User: Which surface of the DUF4065 domain-containing protein does this 63-residue minibinder cover?

Target: MQSIEIANLFVQRHGNDLYLTNLKLNKLVYYAQAECLRNTGKSLFTDEIEAWDYGPVEPMVYYAFSSHGSGRILEPYSPFPSLQPKIAGDETTREIVDKVAKQYGSFSAFDLVNFSHRNGSAWKLAYSGEHGVKITEQMIVDSSDGIVKPCESRKIARGIKTAEKNFPNAFRLLKDS

Starting binder: SRRRRQIELPPDIDEMLQFAVNRWVAQGGPGGRRSIAEVFAEIEREFARMSPEELRRRLREVA

Modelled complex:
Amino acid sequence: MQSIEIANLFVQRHGNDLYLTNLKLNKLVYYAQAECLRNTGKSLFTDEIEAWDYGPVEPMVYYAFSSHGSGRILEPYSPFPSLQPKIAGDETTREIVDKVAKQYGSFSAFDLVNFSHRNGSAWKLAYSGEHGVKITEQMIVDSSDGIVKPCESRKIARGIKTAEKNFPNAFRLLKDS
Amino acid sequence: SRRRRQIELPPDIDEMLQFAVNRWVAQGGPGGRRSIAEVFAEIEREFARMSPEELRRRLREVA
């Protein structure tokens, strides 16, 4: 299955309930792959995942939604306006996507990035300071991804601190308004 | 989802991160000459010159 079919399923099923940006959607797609590997021993999609500075990314999904800029994604991606989006349709895939949305979807993009960088993650095993390094299925299996889940009470404060550190003026302006 | 609304994690934070990552990628990303930290500093200087309304509008524009 293609990664874009999984991304489109997230958008179709959860795009109105979750505030999906490109990077956040990309993290959810990654954790769906990790979940599937844990539960079935098989990958959900065959597209390659890369280790970027901001965690695991499936580049085809990232570029597909680049037209949304920094804003919210509400519609599945299609390469042409007249073409129906490719959306994963099987029950097992829907169950995985719903589970991942429940477990990860309420976290900010900063929280998910920080979580993906933890000791024992596949990103941490792969990332050597070189960008675009492939995260293989074996690296995911050898990691704690799909086993260790983010803890809402521990991670949210770190995401906020990271946002304040990186964007102090924007954070101040949005907080005051 | 029936998860509690997270008032302390507004969508604007996620949009700020996405805006920065998009610019970094447009400038070559991993293969480019600028670190993501340099891109963040540039964007922060731009944000400092904006009103809150202008900032929200800018973050929601298509790249």

Expert: Its first helix lies across a largely hydrophobic patch formed by the target's Leu23, Tyr54, Tyr62 and Phe110. Its second and third helices meet the target's C-terminal stretch, around Phe167 to Leu174. All structures and binding outcomes here are computed predictions, not measurements.

User: Up, down or flat: binding after E15D/L17F?

Expert: Down, in the prediction. In helix 1, Glu15 hydrogen-bonds to target Tyr19, and Leu17 nestles among target Leu23, Tyr54, Ala109 and Phe110. A shorter acid may not reach and a ring may crowd the pocket, but the variant has no reliable pose to show either. The start remains the working design.

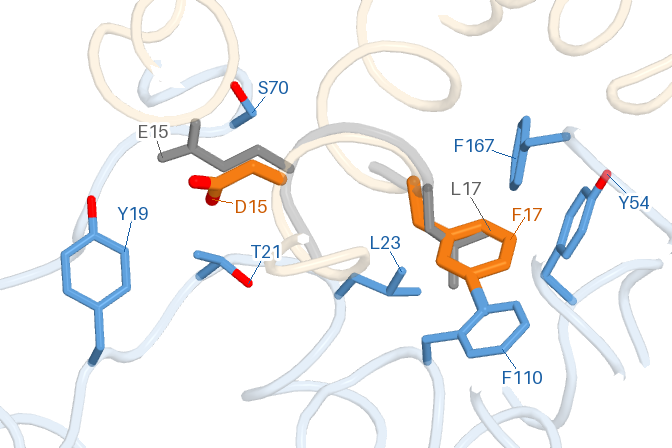
E15D/L17F near target Tyr19, Leu23, Tyr54 and Phe110, with old side chains gray, new ones orange and target residues blue. Throughout, dashed lines are the polar contacts of just the one model drawn; the text counts only contacts that most of the models share.

User: Characterise the binding outcome of V25I/R60V.

Expert: Impaired binding is predicted, so the pair is dropped. Val25 in helix 1 rests against target Trp52, Tyr62 and Tyr63, while Arg60 in helix 3 only grazes the target. Isoleucine might overfill that aromatic nook, though the variant cannot be placed with confidence and either mutation could be responsible.

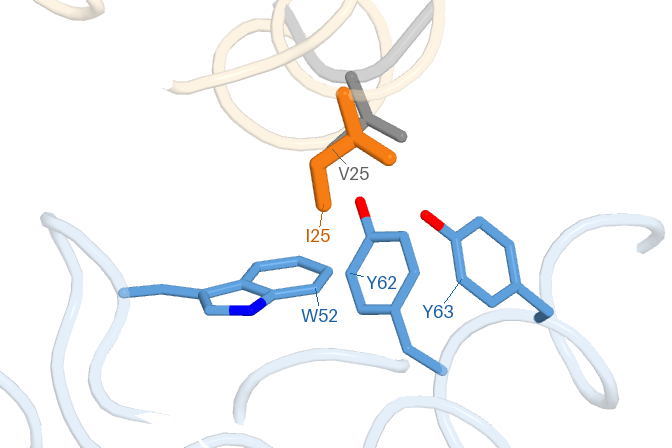
V25I laid onto the earlier pose, beside target Trp52, Tyr62 and Tyr63.

User: If the P10V variant were made, would it lose grip on the target?

Expert: Yes, its grip is expected to loosen. Pro10 in helix 1 has no steady target contact, and the variant's position is uncertain, so contacts do not explain the loss. The working design is unchanged.

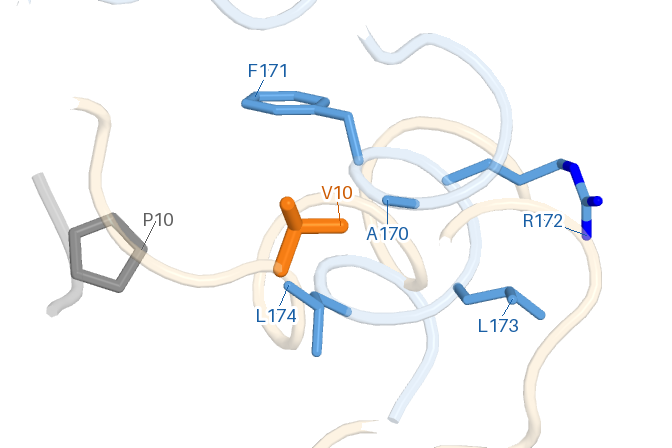
P10V laid onto the earlier pose, with target Ala170 through Leu174.

User: Is L17F/F47Y expected to keep, gain or lose binding?

Expert: It is predicted to lose binding, and is set aside. Phe47 in helix 2 touches target Phe167 and Ala170, where an added hydroxyl may be hard to bury. No dependable pose emerges. Both variants with Phe17 fare worse, hinting that its pocket prefers leucine, but neither isolates that mutation.

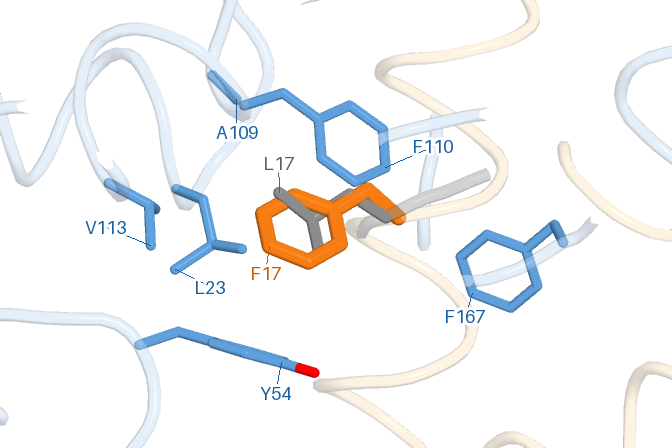
L17F among target Leu23, Tyr54, Ala109 and Phe110.

User: What's P11R/E44D likely to do to binding?

Expert: Enhance it greatly, the prediction says, and both mutations enter the working design. Arg11 in helix 1 leans on target Tyr19, as proline does. Asp44 in helix 2 keeps glutamate's hydrogen bonds to target Asn169 and the backbone of Asn169 and Ala170. Meanwhile binder Leu9 trades target Ile160 for Leu174 and Lys175.

An acid suits the exposed backbone amides at the start of a target helix, and the shorter one may hold them more snugly. Removing proline may also let helix 1 settle differently. Neither mutation can be credited alone.

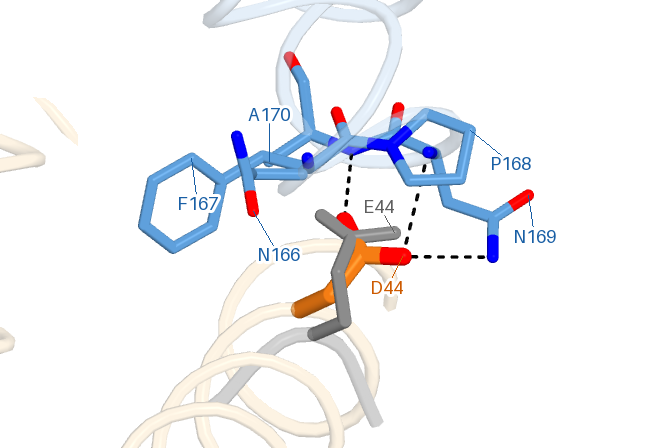
E44D beside target Phe167, Pro168, Asn169 and Ala170.

User: If P10L went into the binder, would the complex be more or less stable?

Expert: More stable, as modelled, so Leu10 is carried forward. Pro10 now touches target Ile156, and leucine reaches both Ile156 and Ile160, plausibly extending the hydrophobic contact. Valine's earlier loss suggests that simply removing proline is not enough, although that round has a different background.

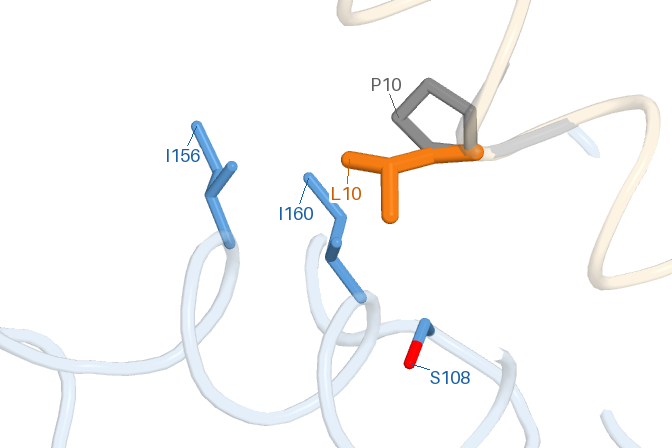
P10L with target Ser108, Ile156 and Ile160.

User: Binding after G31R: up, down or flat?

Expert: About flat, by prediction. Gly31, in the loop after helix 1, just brushes target His131, whereas arginine forms a salt bridge with target Glu50. An exposed ion pair may barely repay the cost of shedding water. The working design stays as it is.

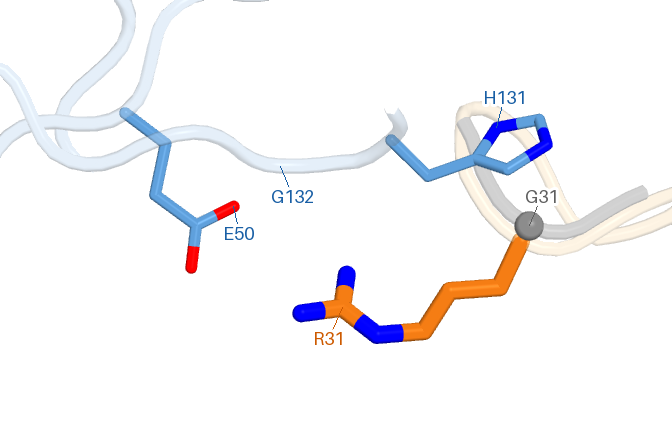
G31R near target Glu50, His131 and Gly132.

User: How would you characterise binding with M16I/L59N?

Expert: Predicted binding is impaired, and neither is kept. Met16 in helix 1 spans target Phe167, Ala170 and Leu174, but isoleucine reaches only Phe167. In helix 3, Asn59 retains leucine's backbone hydrogen bond to target Ser70 and adds one between the backbones. Losing methionine's reach may outweigh that addition.

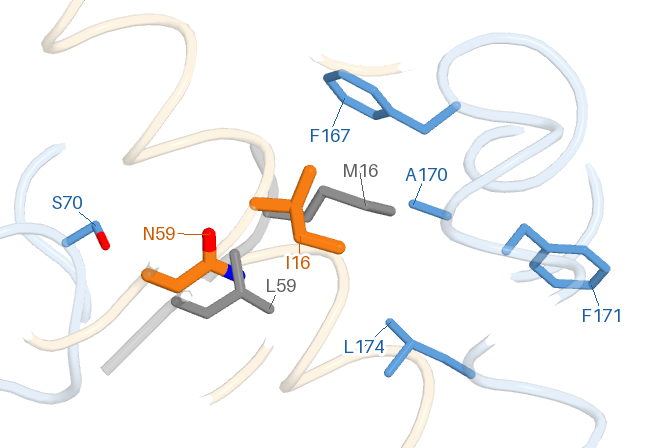
M16I/L59N with target Ser70, Phe167, Ala170 and Leu174.

User: Would E15R cost the binder its grip?

Expert: Its computed grip loosens sharply, so Glu15 stays. Arginine still hydrogen-bonds to target Tyr19, but both this position and binder Phe19 lose contact with target Ser70. The reversed charge may sit poorly near target Arg72.

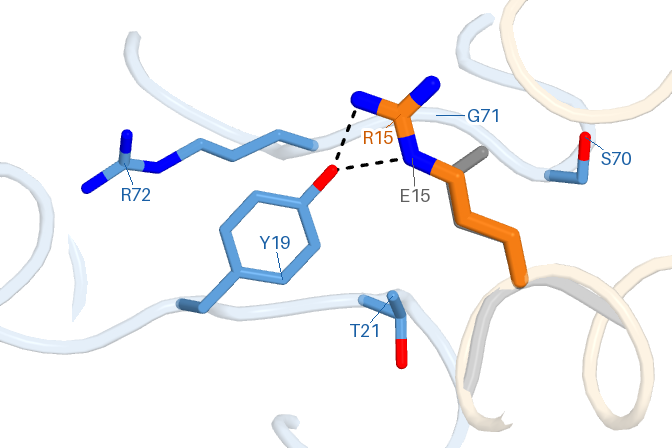
E15R near target Tyr19, Ser70 and Arg72.

User: Should A48Q keep, gain or lose binding?

Expert: It is expected to keep about the same binding, and is not adopted. Ala48 in helix 2 already touches target Asn169. Glutamine adds a hydrogen bond there, perhaps worth no more than the bonds to water it replaces.

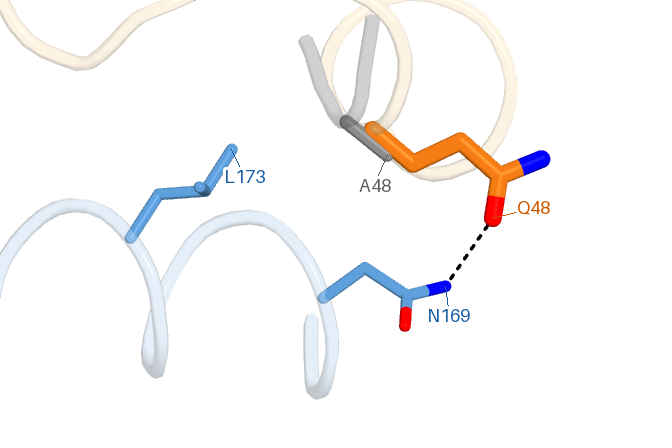
A48Q beside target Asn169 and Leu173.

User: What is N22Y/F40D likely to do?

Expert: Diminish predicted binding severely, so it is discarded. Binder Asn22 in helix 1 hydrogen-bonds to target Tyr62 and the Gly69 backbone. Phe40 in helix 2 lies against target Tyr54, Asn166 and Phe167. With no trustworthy pose for the variant, I can only infer that tyrosine disrupts a compact polar link, that aspartate puts charge among aromatic rings, or both.

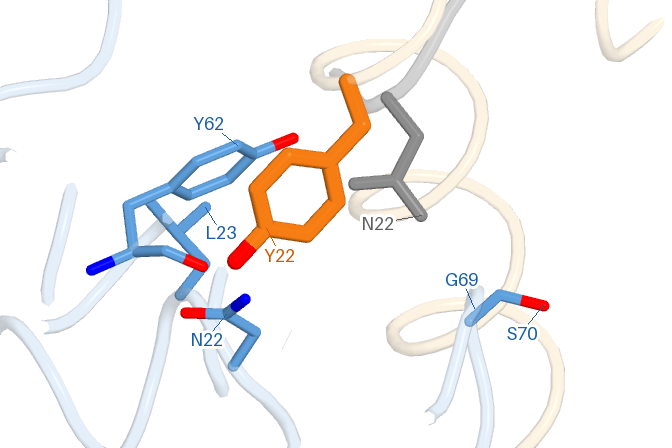
Binder N22Y laid onto the earlier pose, near target Tyr62, Gly69 and Ser70.

User: With P30R, would the complex be more or less stable?

Expert: About equally stable in the prediction, so Pro30 remains. This loop proline contacts target Trp52 and His131. Arginine instead forms a salt bridge with target Asp53 and hydrogen-bonds to Tyr127 and the backbone of Gly129 and Glu130. Lost loop rigidity, or binder Trp24 parting from target Trp52, may cancel the gain.

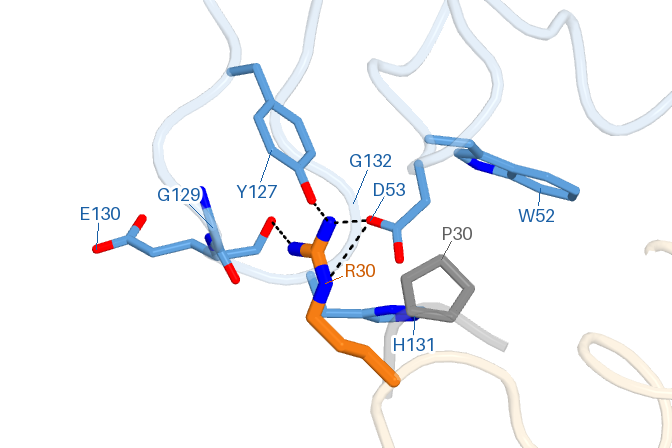
P30R among target Trp52, Asp53, Tyr127 and His131.

User: Is binding up, down or flat after L9D?

Expert: Down, as computed, and Leu9 stays. From helix 1, leucine lies against target Phe171, Leu174 and Lys175, while aspartate merely skims Phe171 and Lys175. Despite the lysine, this patch seems to favor a hydrophobic partner over an acid.

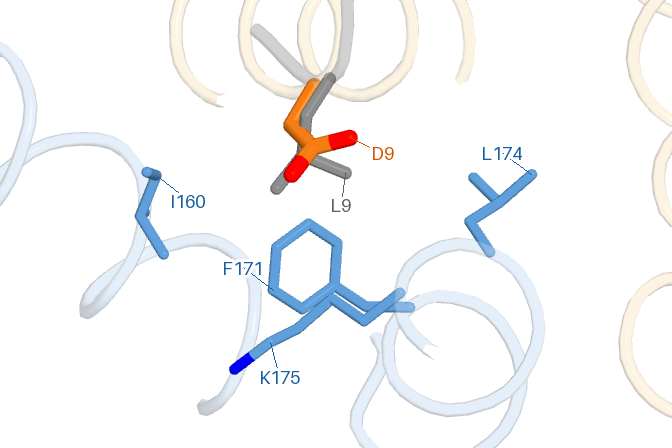
L9D near target Phe171, Leu174 and Lys175.

User: Characterise the outcome of F19R/G31R.

Expert: Greatly improved binding is predicted, and both join the working design. Arg19 in helix 1 keeps phenylalanine's contact with target Ser70 and adds a hydrogen bond to it. Arg31, where glycine hardly reaches the target, now lies along target Tyr127 and Val133 and bonds to the backbone of Tyr127 and Gly132.

Arginine suits such surfaces, with a nonpolar stem and a tip that donates hydrogen bonds. Since G31R alone is neutral, Arg19 appears to matter, either by itself or together with Arg31.

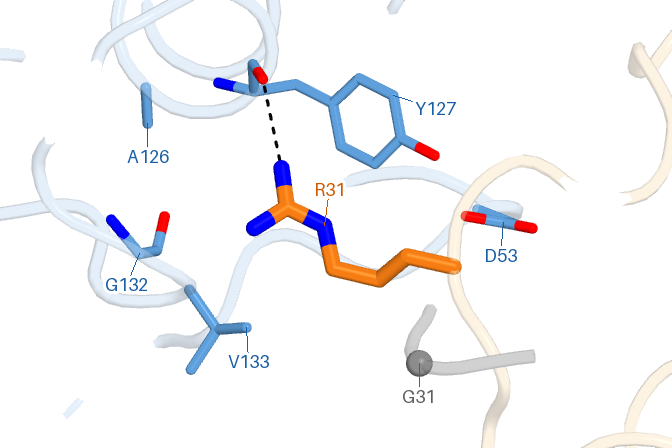
G31R with the old binder laid onto the new pose, near target Tyr127, Gly132 and Val133.

User: Would a Q18V/S51M variant lose grip?

Expert: Yes, its modelled grip loosens a great deal, and the pair is rejected. Gln18 in helix 1 hydrogen-bonds to the backbone of target Asn22 and Leu23, which valine's side chain cannot do, although its backbone bonds to target Tyr62. Loop position 51 scarcely meets target Leu173 in either form, so losing glutamine is the likelier cause.

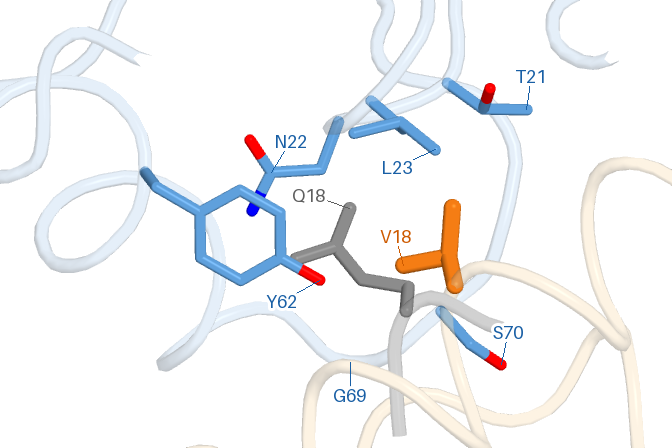
Q18V beside target Asn22, Leu23, Tyr62 and Ser70.

User: Does E15L/F40M keep, gain or lose binding?

Expert: It is expected to lose binding, leaving the working design unchanged. Leu15 touches target Tyr19 and Gly71 but lacks glutamate's hydrogen bond, and binder Arg19 loses its bond to target Ser70. Met40 still meets target Phe110 and Phe167, exchanging Asn114 for Asn166. Either the missing polar links or the missing ring could contribute.

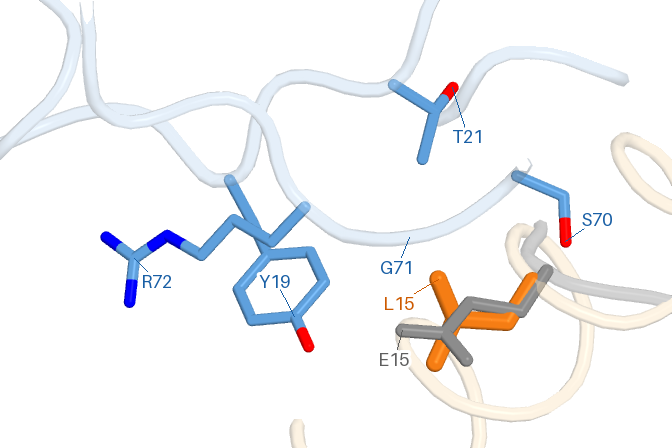
E15L with target Tyr19, Ser70 and Gly71.

User: What's I13Y likely to do to binding?

Expert: Diminish it greatly, according to the prediction, so Ile13 stays. In helix 1, isoleucine rests on target Phe167. Tyrosine instead meets target Phe110, Ala163 and Phe171, the binder shifts, and its Arg5 loses target Leu174 and Ser177. The larger, more polar side chain probably cannot fit the existing arrangement.

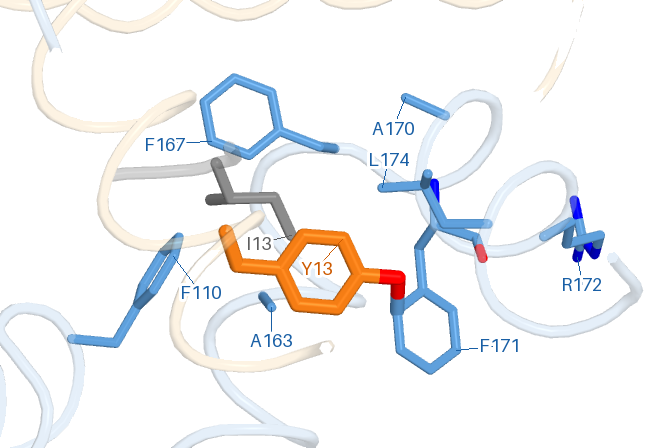
I13Y among target Phe110, Ala163, Phe167 and Phe171.

User: Would E15L/N22H make the complex more or less stable?

Expert: Far less stable, as modelled, and neither is retained. Leu15 again gives up the hydrogen bond to target Tyr19. His22 touches target Ser66 and Gly69 without asparagine's bonds to Tyr62 and Gly69, and the pose moves. The steeper drop than with E15L/F40M hints that binder Asn22 matters, without isolating it.

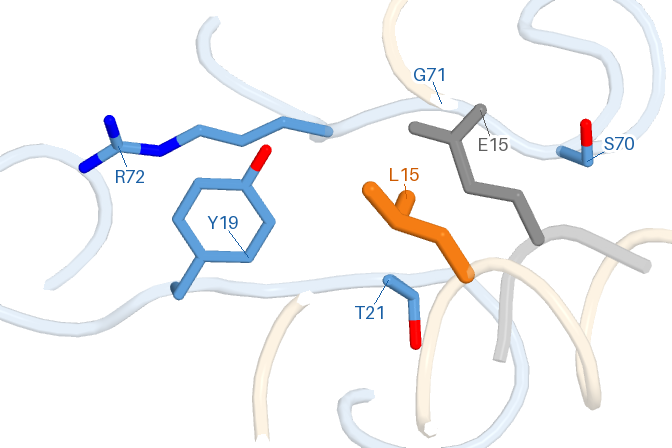
E15L near target Tyr19, Ser70, Gly71 and Arg72.

User: Which design is best overall?

Expert: The working design carrying P10L/P11R/F19R/G31R/E44D. It is predicted to bind far better than the start, with a confidently modelled interface.

Its sequence: SRRRRQIELLRDIDEMLQRAVNRWVAQGGPRGRRSIAEVFAEIDREFARMSPEELRRRLREVA

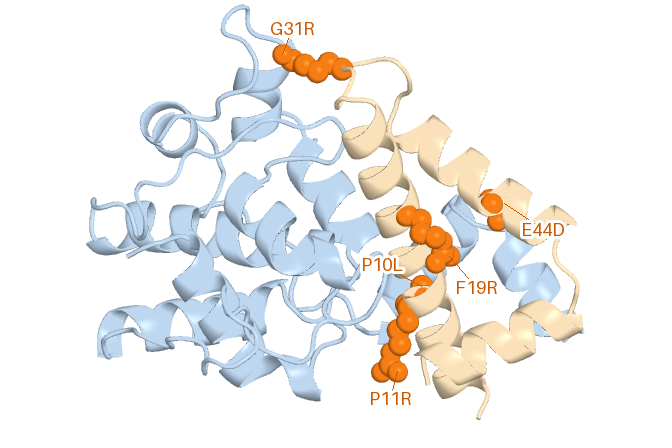
The whole final complex, with the target pale blue, the binder pale orange and side chains that differ from the start as orange spheres.

User: What does this target want from a binder?

Expert: The predictions favor aliphatic side chains along helix 1: leucine at 9, 10 and 17, Ile13 and Val25. Together with binder Phe40, they cover the target's aromatic and hydrophobic patches.

Around that core, they favor well-placed hydrogen bonds: Glu15 to target Tyr19, Gln18 to the backbone of target Asn22 and Leu23, and binder Asn22 to target Tyr62 and Gly69. Two mutation pairs are supported as pairs: Arg11 with Asp44, which caps the target helix beginning at Asn169, and Arg19 with Arg31, which reach target Ser70 and Tyr127 respectively.

They argue against tyrosine at 13, aspartate at 9 and arginine at 15. Less directly, from paired mutations, they discourage enlarging Leu17 or Val25 and replacing Met16, Gln18, Asn22 or Phe40. Extra polar contacts at the rim, from single mutations at 30, 31 or 48, leave predicted binding about where it is.